# Side-chain changes in an antibody Fv against a phage ArpU-family regulator

The target was an ArpU-family phage transcriptional regulator from Lactobacillus, or possibly one domain of it.

Target sequence: MYYLKEFEHWDRKKTAANVQQFLTNDFPIIMSRADKQITDITSPQLNSIPSHTNGNSQEKKVLDHINYVAVFLCVADTYAHMSNDGMKYREIIKLLCLYKLDRNTVSNRLGIDTSTLDKRKVGALCEFANRFEVQKKRREHQVDWIPNFRVPK

Starting Fv, numbered sequentially along each chain: VH: EVQLLESGGGVVQPGGSLRLSCAASGFTFSDSSLNWVRQAPGRGLEWVSAIRVRRDKTYYADSVKGRFTISRDNSKNTLYLQMNSLRAEDTAVYYCAKDHYIKGSRVRLLSFAYWGQGTLVTVSS VL: DIVMTQSPLSLPVTPGEPASISCRSSQSVQLSKYYNFLDWYLQKPGQSPQLLIYLASIRYSGVPDRFSGSGSGTDFTLKISRVEAEDVGVYYCMQSYELPLTFGQGTRLEIK

Structure prediction before any mutation:
């Protein structure tokens, strides 16, 4: 239960708020810059081919695109590995944070009251933060910027 | 022009220690990611360690983890590799290598655009 | 660790003829479907390695256009359209997709 020990060092509410703000406000811009859509998280396409040229301005565009794609993949892979058992954490992230459905609509779809949804939402966002760290460590040698969600107590 | 010059190599007994230095010039040292790469005599290249910009985040190959420490001194433009508990398999030419960096980019490719001449470390009884 | 396997390990070439070196990785080194984190290096006799190609296909500054890189995912090729005497040395591929960074075992190119 290694993940349980890590939760003792982090502020759950502030960590969850960071994830929610990122997914709501920043991630749509990152998707646009990476030429990705929400459906690419749930049904990845086998598309390719950024153009390459010689020259610093074109090389910088390639490197900037690599950064946006890497951050996108951290989110997509985190989402794909989230638990979706009786607590339905992955489904909660999808409906509330990615598709941005209103709280009452999600509560009704999941068959739980809004108080239960609010508690599960915090849990889902904290699980996202912890699993995101695994994906971040895979890619941080390639890129200088990947978000940091976890807040010390 | 970018220049990297390694020093500190020599002959040492198993279990001994050495500190390698890499003197750097011709670029903004504090903005660079720097690496040690080694080559055993007659053998191929092996990545050893990296230190990345600003936070001095460090990375190590498993074969040296816990025994080697990479560091740098930005005031002296010098990269270091402290090698402890040396073993015969650590015998190699050690190269200092610098990444390919485009200013303003959020990405640092660990593509070694510049290399020093190397310094030989021999671990022998 | 990602194992990089080069072929051939020894490559004798007549000057003016083409040369081709293969590099295979044990896992994909491709970020999504866009970028391959694969470099090629040349180590000339008595010298330090030098970067030839990065991101699988981009020639580093000053590298002659007779050198070209191609491939994606796990299979990569370095081609020299017409080998010159100065191209003699050992060629290494390297992946930077994940740590530890790993090199192929090397391909020795020689003039026959």
């Amino acid at each position: 239960m290694y993940y349980l020990k890590e939760f003792e060092h982090w502020d759950r509410k502030k960590t969850a708020a960071n994830v929610q703000q990122f997914l709501t406000n920043d991630f749509p811009i990152i998707m646009s810059r990476a030429d990705k859509q929400i459906t690419d998280i749930t049904s990845p396409q086998l598309n390719s081919i950024p153009s390459h040229t010689n020259g610093n301005s074109q090389e910088k565009k390639v490197l900037d695109h690599i950064n946006y794609v890497a951050v996108f993949l951290c989110v997509a892979d985190t989402y794909a590995h989230m638990s979706n058992d009786g607590m339905k954490y992955r489904e909660i992230i999808k409906l509330l944070c990615l598709y941005k459905l209103d709280r009452n609509t999600v509560s009704n779809r999941l068959g739980i009251d809004t108080s239960t949804l609010d508690k599960r939402k915090v849990g889902a966002l904290c699980e996202f933060a912890n699993r995101f760290e695994v994906q971040k460590k895979r890619r941080e040698h390639q890129v200088d910027w990947i978000p940091n969600f976890r807040v010390p107590k | 022009e970018v220049q990297l010059l390694e020093s500190g190599g020599g002959v040492v007994q198993p279990g001994g220690s050495l500190r390698l230095s890499c003197a750097a010039s011709g670029f903004t040292f504090s903005d660079s990611s720097l690496n040690w790469v080694r080559q055993a005599p007659g053998r191929g290249l092996e990545w050893v360690s990296a230190i990345r910009v600003r936070r001095d985040k460090t990375y190590y190959a498993d074969s040296v983890k816990g025994r080697f420490t990479i560091s740098r001194d930005n005031s002296k433009n010098t990269l270091y590799l402290q090698m402890n508990s040396l073993r015969a398999e650590d015998t190699a030419v050690y190269y200092c290598a610098k990444d390919h960096y485009i200013k303003g980019s959020r990405v640092r490719l660990l593509s070694f655009a510049y290399w020093g001449q190397g310094t030989l470390v021999t671990v022998s009884s | 660790d990602i194992v990089m396997t080069q072929s051939p390990l020894s490559l004798p070439v007549t000057p003016g003829e083409p040369a081709s070196i293969s590099c295979r990785s044990s896992q994909s080194v491709q970020l999504s479907k866009y970028y391959n984190f694969l470099d090629w290096y040349l180590q000339k006799p008595g010298q330090s390695p030098q970067l030839l190609i990065y991101l699988a296909s981009i020639r580093y500054s000053g590298v002659p256009d007779r050198f070209s890189g191609s491939g994606s995912g796990t299979d990569f090729t370095l081609k020299i359209s017409r080998v010159e005497a100065e191209d003699v040395g050992v060629y290494y591929c390297m992946q930077s997709y994940e740590l530890p960074l790993t090199f192929g075992q090397g391909t020795r190119l020689e003039i026959k």

Nothing was measured in a laboratory; every structure and outcome was a computational prediction.

## Design 1

Under VH R108->S and VL Y35->D, predicted binding was worse. VH R108 had formed a salt bridge with target D144, while VL Y35 had lain against target V62, H65 and I66, hydrogen-bonding to H65. No reliable complex emerged, and either loss could have been responsible. The starting design remained the running best.

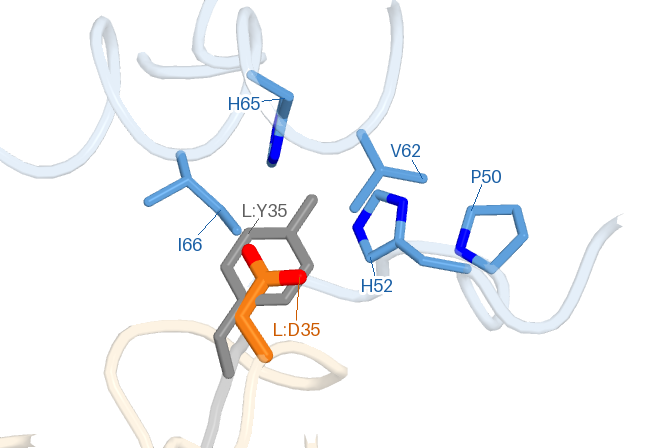
VL Y35->D near target V62, H65 and I66, with the old side chain gray, the new one orange and target residues blue. Here and below, any dashes link polar atoms that lie close in one sampled model; some don't hold up in repeat predictions, and the text doesn't count them.

## Design 2

VH S33->D, VH I102->V and VL I58->Q together meant likely better binding, and were carried forward. Only VH 102, in CDR-H3, consistently touched the target, with valine meeting E59 and L63 as isoleucine had. Elsewhere, VH Y59 gained contact with target H141 and VH R108 a backbone hydrogen bond with Q142, while other contacts lapsed. No single change clearly explained the gain.

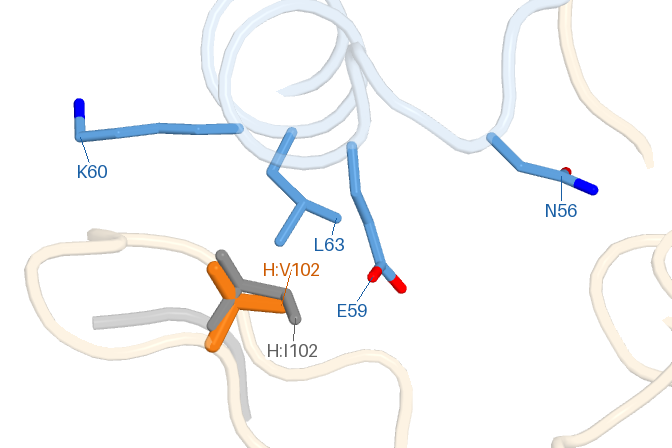
VH I102->V near target E59 and L63.

## Design 3

As a result of VH S32->N and VH L110->K, predicted affinity rose, giving a new running best. VH 32 had no lasting contact either way. At VH 110, leucine had rested on target Q142; lysine also reached H141 and hydrogen-bonded to Q142 through its own backbone. VH R52 added bonds to the target backbone at H141 and V143. Lysine's long, polar-tipped chain may have suited this loop, although it was not tested alone.

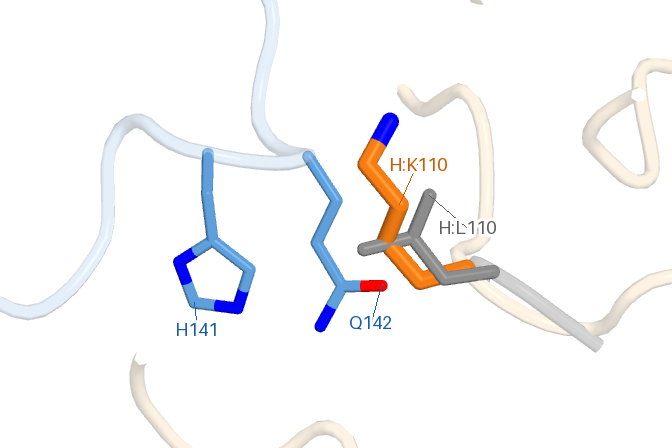
VH L110->K beside target H141 and Q142.

## Design 4

Against VH K110->D with VL S96->F, the running best was predicted to be much the better binder. The short, acidic aspartate only grazed target H141 and Q142. In CDR-L3, phenylalanine kept serine's backbone hydrogen bond to Q142 but lost the one to H141. Both changes thus loosened contact with the same target loop.

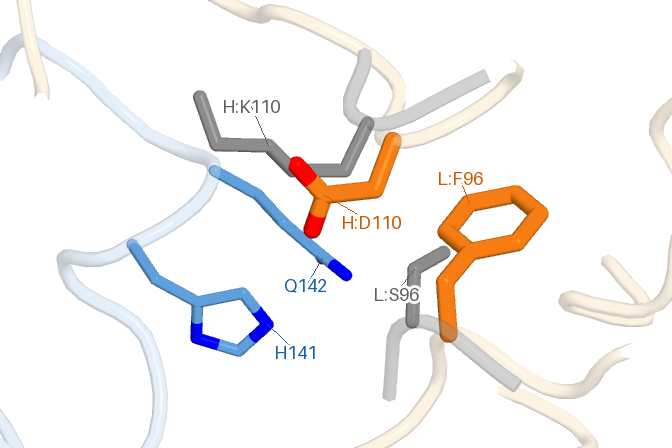
VH K110->D and VL S96->F beside target H141 and Q142.

## Design 5

For predicted binding, VL F37->V with VL Y97->T was strongly detrimental. VL F37 had rested on target I66, whereas VL Y97 had only brushed R138 and H141. The new complex could not be placed reliably. Losing the ring against hydrophobic I66 was a plausible but unproven cause.

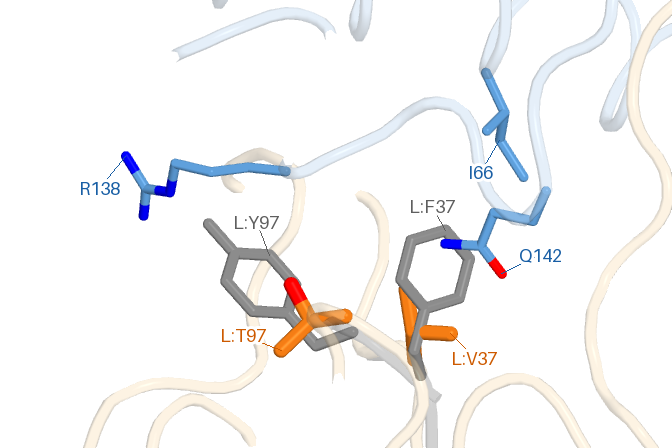
VL Y97->T and VL F37->V near target I66, R138 and Q142.

## Design 6

Together, VH L109->V, VL F37->Y and VL L101->K greatly weakened the modelled interaction. The original residues had respectively contacted target L63, contacted I66 and skimmed H141. Shortening one nonpolar side chain and making two others more polar left no dependable pose, and the effects could not be separated.

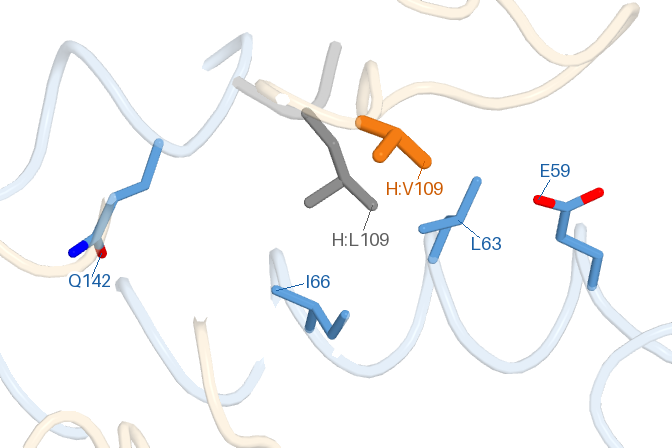
VH L109->V near target E59, L63, I66 and Q142.

## Design 7

Under VL Y97->V, predicted binding was essentially unaffected, and the running best stood. Valine, like tyrosine, made only glancing contact with target R138 and H141. The ring therefore seemed dispensable here, which pointed towards VL F37->V in design 5, though threonine was never tested alone.

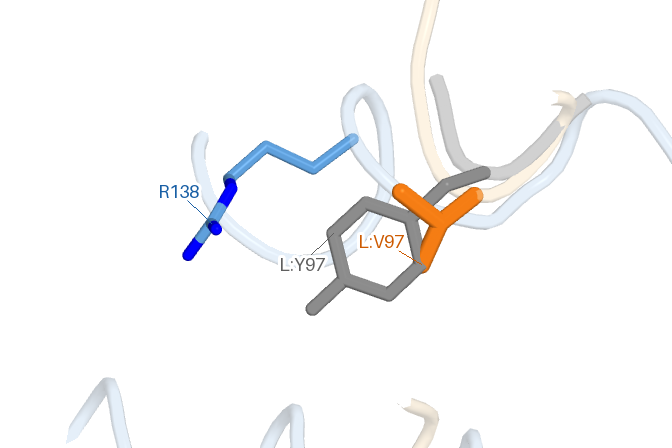
VL Y97->V near target R138.

## Design 8

VH K103->R likely made no difference to binding and was not retained. Both residues scarcely reached target K60, consistent with a peripheral CDR-H3 position where exchanging positive side chains mattered little.

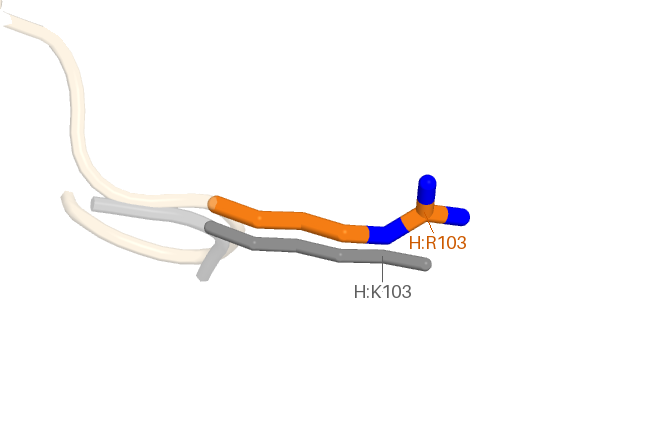
VH K103->R, with no target residue close enough to be drawn.

## Design 9

With VL Y34->F, predicted affinity was neither gained nor lost, so tyrosine stayed. In CDR-L1, it had hydrogen-bonded to the backbone of target A34 and D35. Phenylalanine lost those bonds and exchanged contacts with P50 and S51 for K36 and H52, but still covered H65 and V69. The ring apparently mattered more than its hydroxyl.

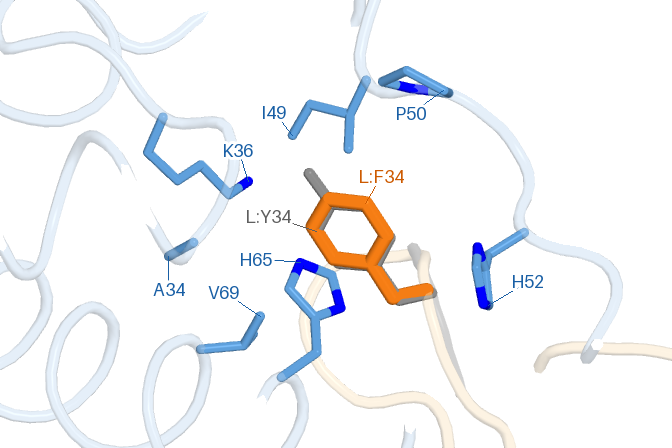
VL Y34->F near target A34, K36, H52, H65 and V69.

## Design 10

Faced with VH R106->Q, VH K110->L and VL Y35->V, the running best remained by far the better predicted binder. Glutamine kept the backbone pairing with target D144 but lost arginine's contacts with D64, N67 and Y68. Leucine touched H141 and Q142 without lysine's backbone hydrogen bond. Valine retained I66 but lost V62 and H65. Any of these smaller side chains could have contributed.

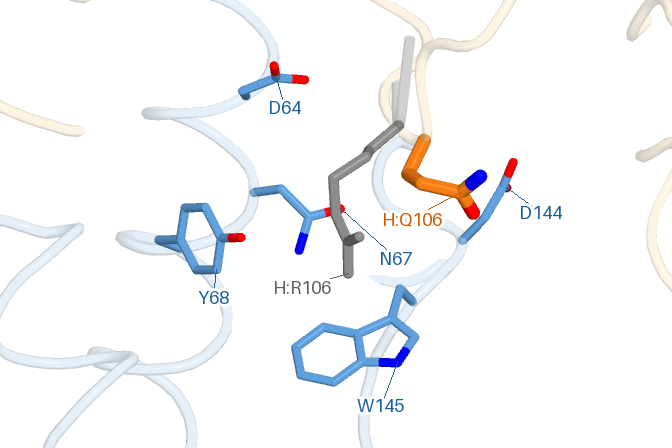
VH R106->Q near target D64, N67, Y68 and D144.

## Design 11

For predicted binding, VH L109->R was highly detrimental. Leucine had sat against target L63 on a helix, and arginine yielded no trustworthy complex. A long, charged side chain probably fitted this hydrophobic contact poorly. Valine had also appeared in an unfavorable design, suggesting that size might matter as well.

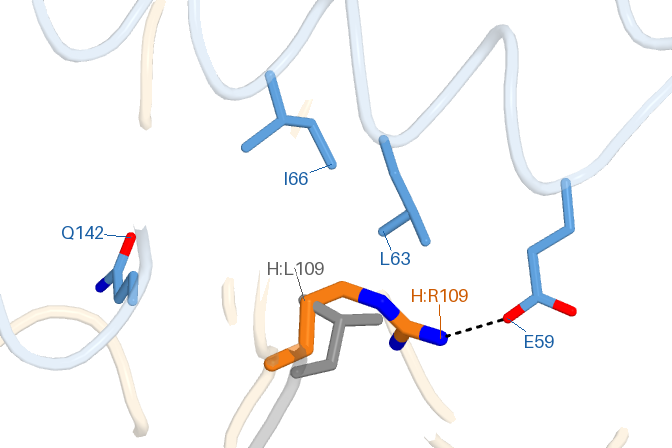
VH L109->R near target E59, L63, I66 and Q142.

## Design 12

The combination of VH R52->K, VL L31->H and VL Y34->E weakened the predicted interaction. In CDR-H2, arginine had hydrogen-bonded along the target backbone from E140 to V143. Lysine kept the D144 salt bridge, but of those bonds only the one to H141, probably because an amine spans less than a guanidinium group. Histidine gave up leucine's contact with target L73, kept V69 and gained I66 and A70. Glutamate lost the ring's contacts with H65 and V69, touching only S51.

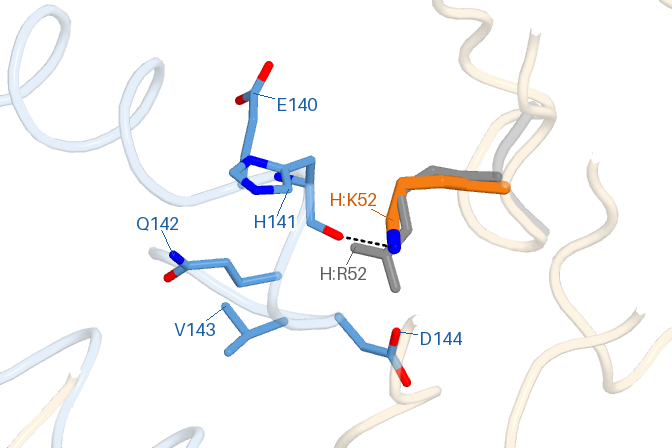
VH R52->K beside target residues E140 to D144.

## Design 13

Under VL L99->F, predicted binding was much worse. Both CDR-L3 side chains lay against target H141, but VH Y59 lost its H141 contact and VH R52 lost contacts with Q142 and V143. The larger ring may have disturbed the fit of its neighbors around this loop.

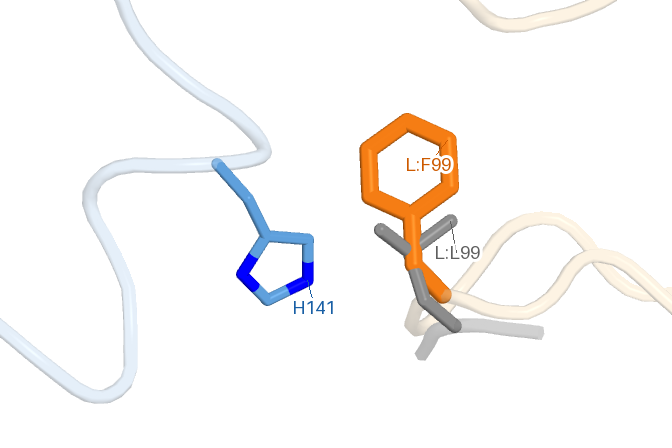
VL L99->F beside target H141, with the old binder laid onto the new pose.

## Design 14

VH Y59->H, VH V102->L and VH K110->N together meant likely worse binding. Histidine lost tyrosine's contact with target H141, while leucine added K60 to valine's E59 and L63. Asparagine hydrogen-bonded to the H141 backbone but lacked lysine's packing and its bond to Q142. VH R52 also lost contacts, so a looser hold on the loop seemed the likeliest explanation.

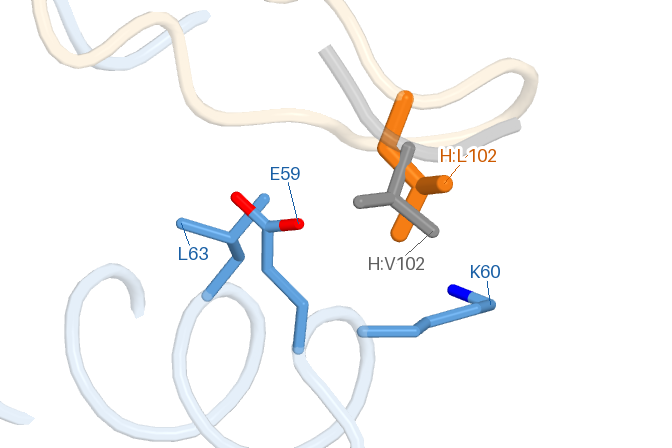
VH V102->L near target E59, K60 and L63.

## Design 15

As a result of VH R52->S and VH V102->L, much predicted affinity was lost. Serine made no persistent target contact, forfeiting arginine's backbone bonds and D144 salt bridge. Leucine again reached target K60. The arginine loss was the more plausible cause, although leucine was never assessed separately.

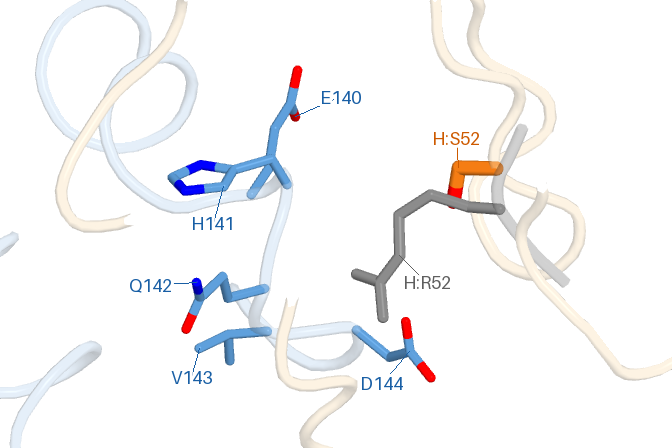
VH R52->S beside target residues E140 to D144.

## Design 16

Compared with VL L101->F, the running best was predicted to bind better. Phenylalanine pressed against target H141, which leucine had hardly reached, but VH R52 lost its hydrogen bond to H141 and its packing on Q142. As at VL 99, added bulk appeared to cost more than it provided.

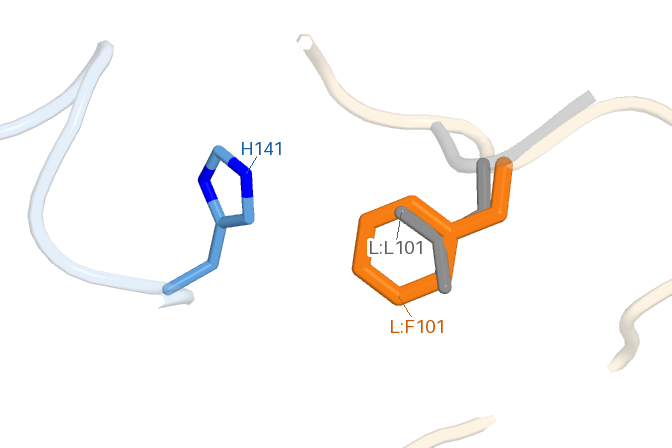
VL L101->F beside target H141.

## Design 17

For predicted binding, VL L31->Y was beneficial, and it was retained. Leucine in CDR-L1 had touched target V69 and L73; tyrosine kept both and extended to I66, A70 and R139. VL Y97 also gained a hydrogen bond to target R138. The large ring probably covered this hydrophobic helix face more fully than leucine or the smaller, more polar histidine.

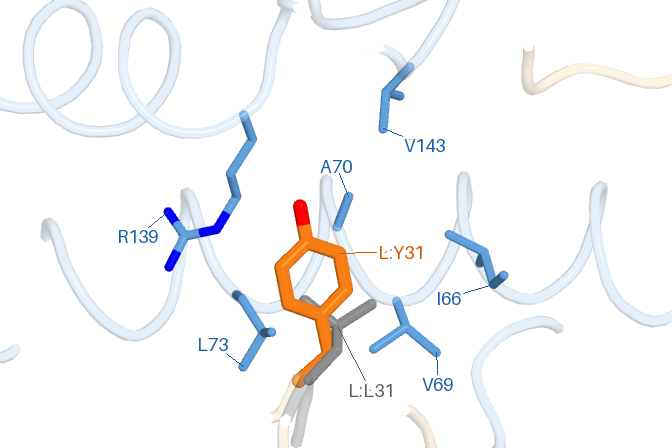
VL L31->Y near target I66, V69, A70, L73 and R139.

## The final design and the target's preferences

Design 17 was the best overall, with a confidently modelled interface and far better predicted binding than the start. It carried VH S32->N, S33->D, I102->V and L110->K, and VL L31->Y and I58->Q.

Final sequence: VH: EVQLLESGGGVVQPGGSLRLSCAASGFTFSDNDLNWVRQAPGRGLEWVSAIRVRRDKTYYADSVKGRFTISRDNSKNTLYLQMNSLRAEDTAVYYCAKDHYVKGSRVRLKSFAYWGQGTLVTVSS VL: DIVMTQSPLSLPVTPGEPASISCRSSQSVQYSKYYNFLDWYLQKPGQSPQLLIYLASQRYSGVPDRFSGSGSGTDFTLKISRVEAEDVGVYYCMQSYELPLTFGQGTRLEIK

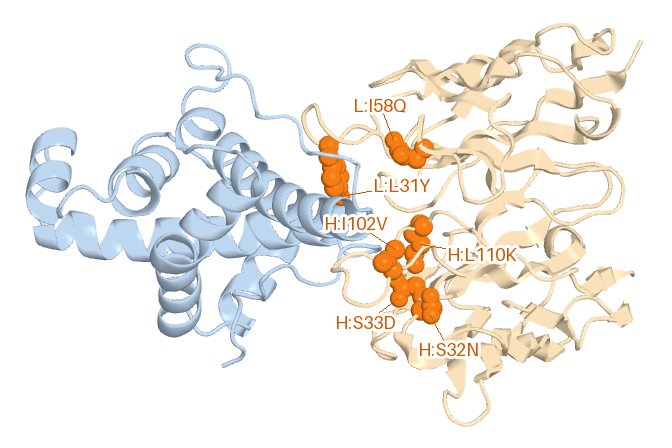
The final complex, with the target pale blue, the binder pale orange and side chains differing from the start as orange spheres.

Along the target helix spanning E59 to L73, the predictions favored nonpolar and aromatic coverage. Single changes supported tyrosine at VL 31, leucine over arginine at VH 109, and either tyrosine or phenylalanine at VL 34. Combined changes suggested keeping VL Y35, VL F37 and VH R106.

At the target loop from E140 to D144, the predictions favored long, basic side chains and backbone hydrogen bonding. VH R52, R108 and K110 supplied these, with VH Y59 against H141, although the evidence came from combined changes. VL 97 and VH 103 tolerated the single substitutions tried.

The predictions argued against charge at the contact with target L63, against shortening the side chains that held the loop, and against replacing leucine with phenylalanine at VL 99 or VL 101 beside target H141.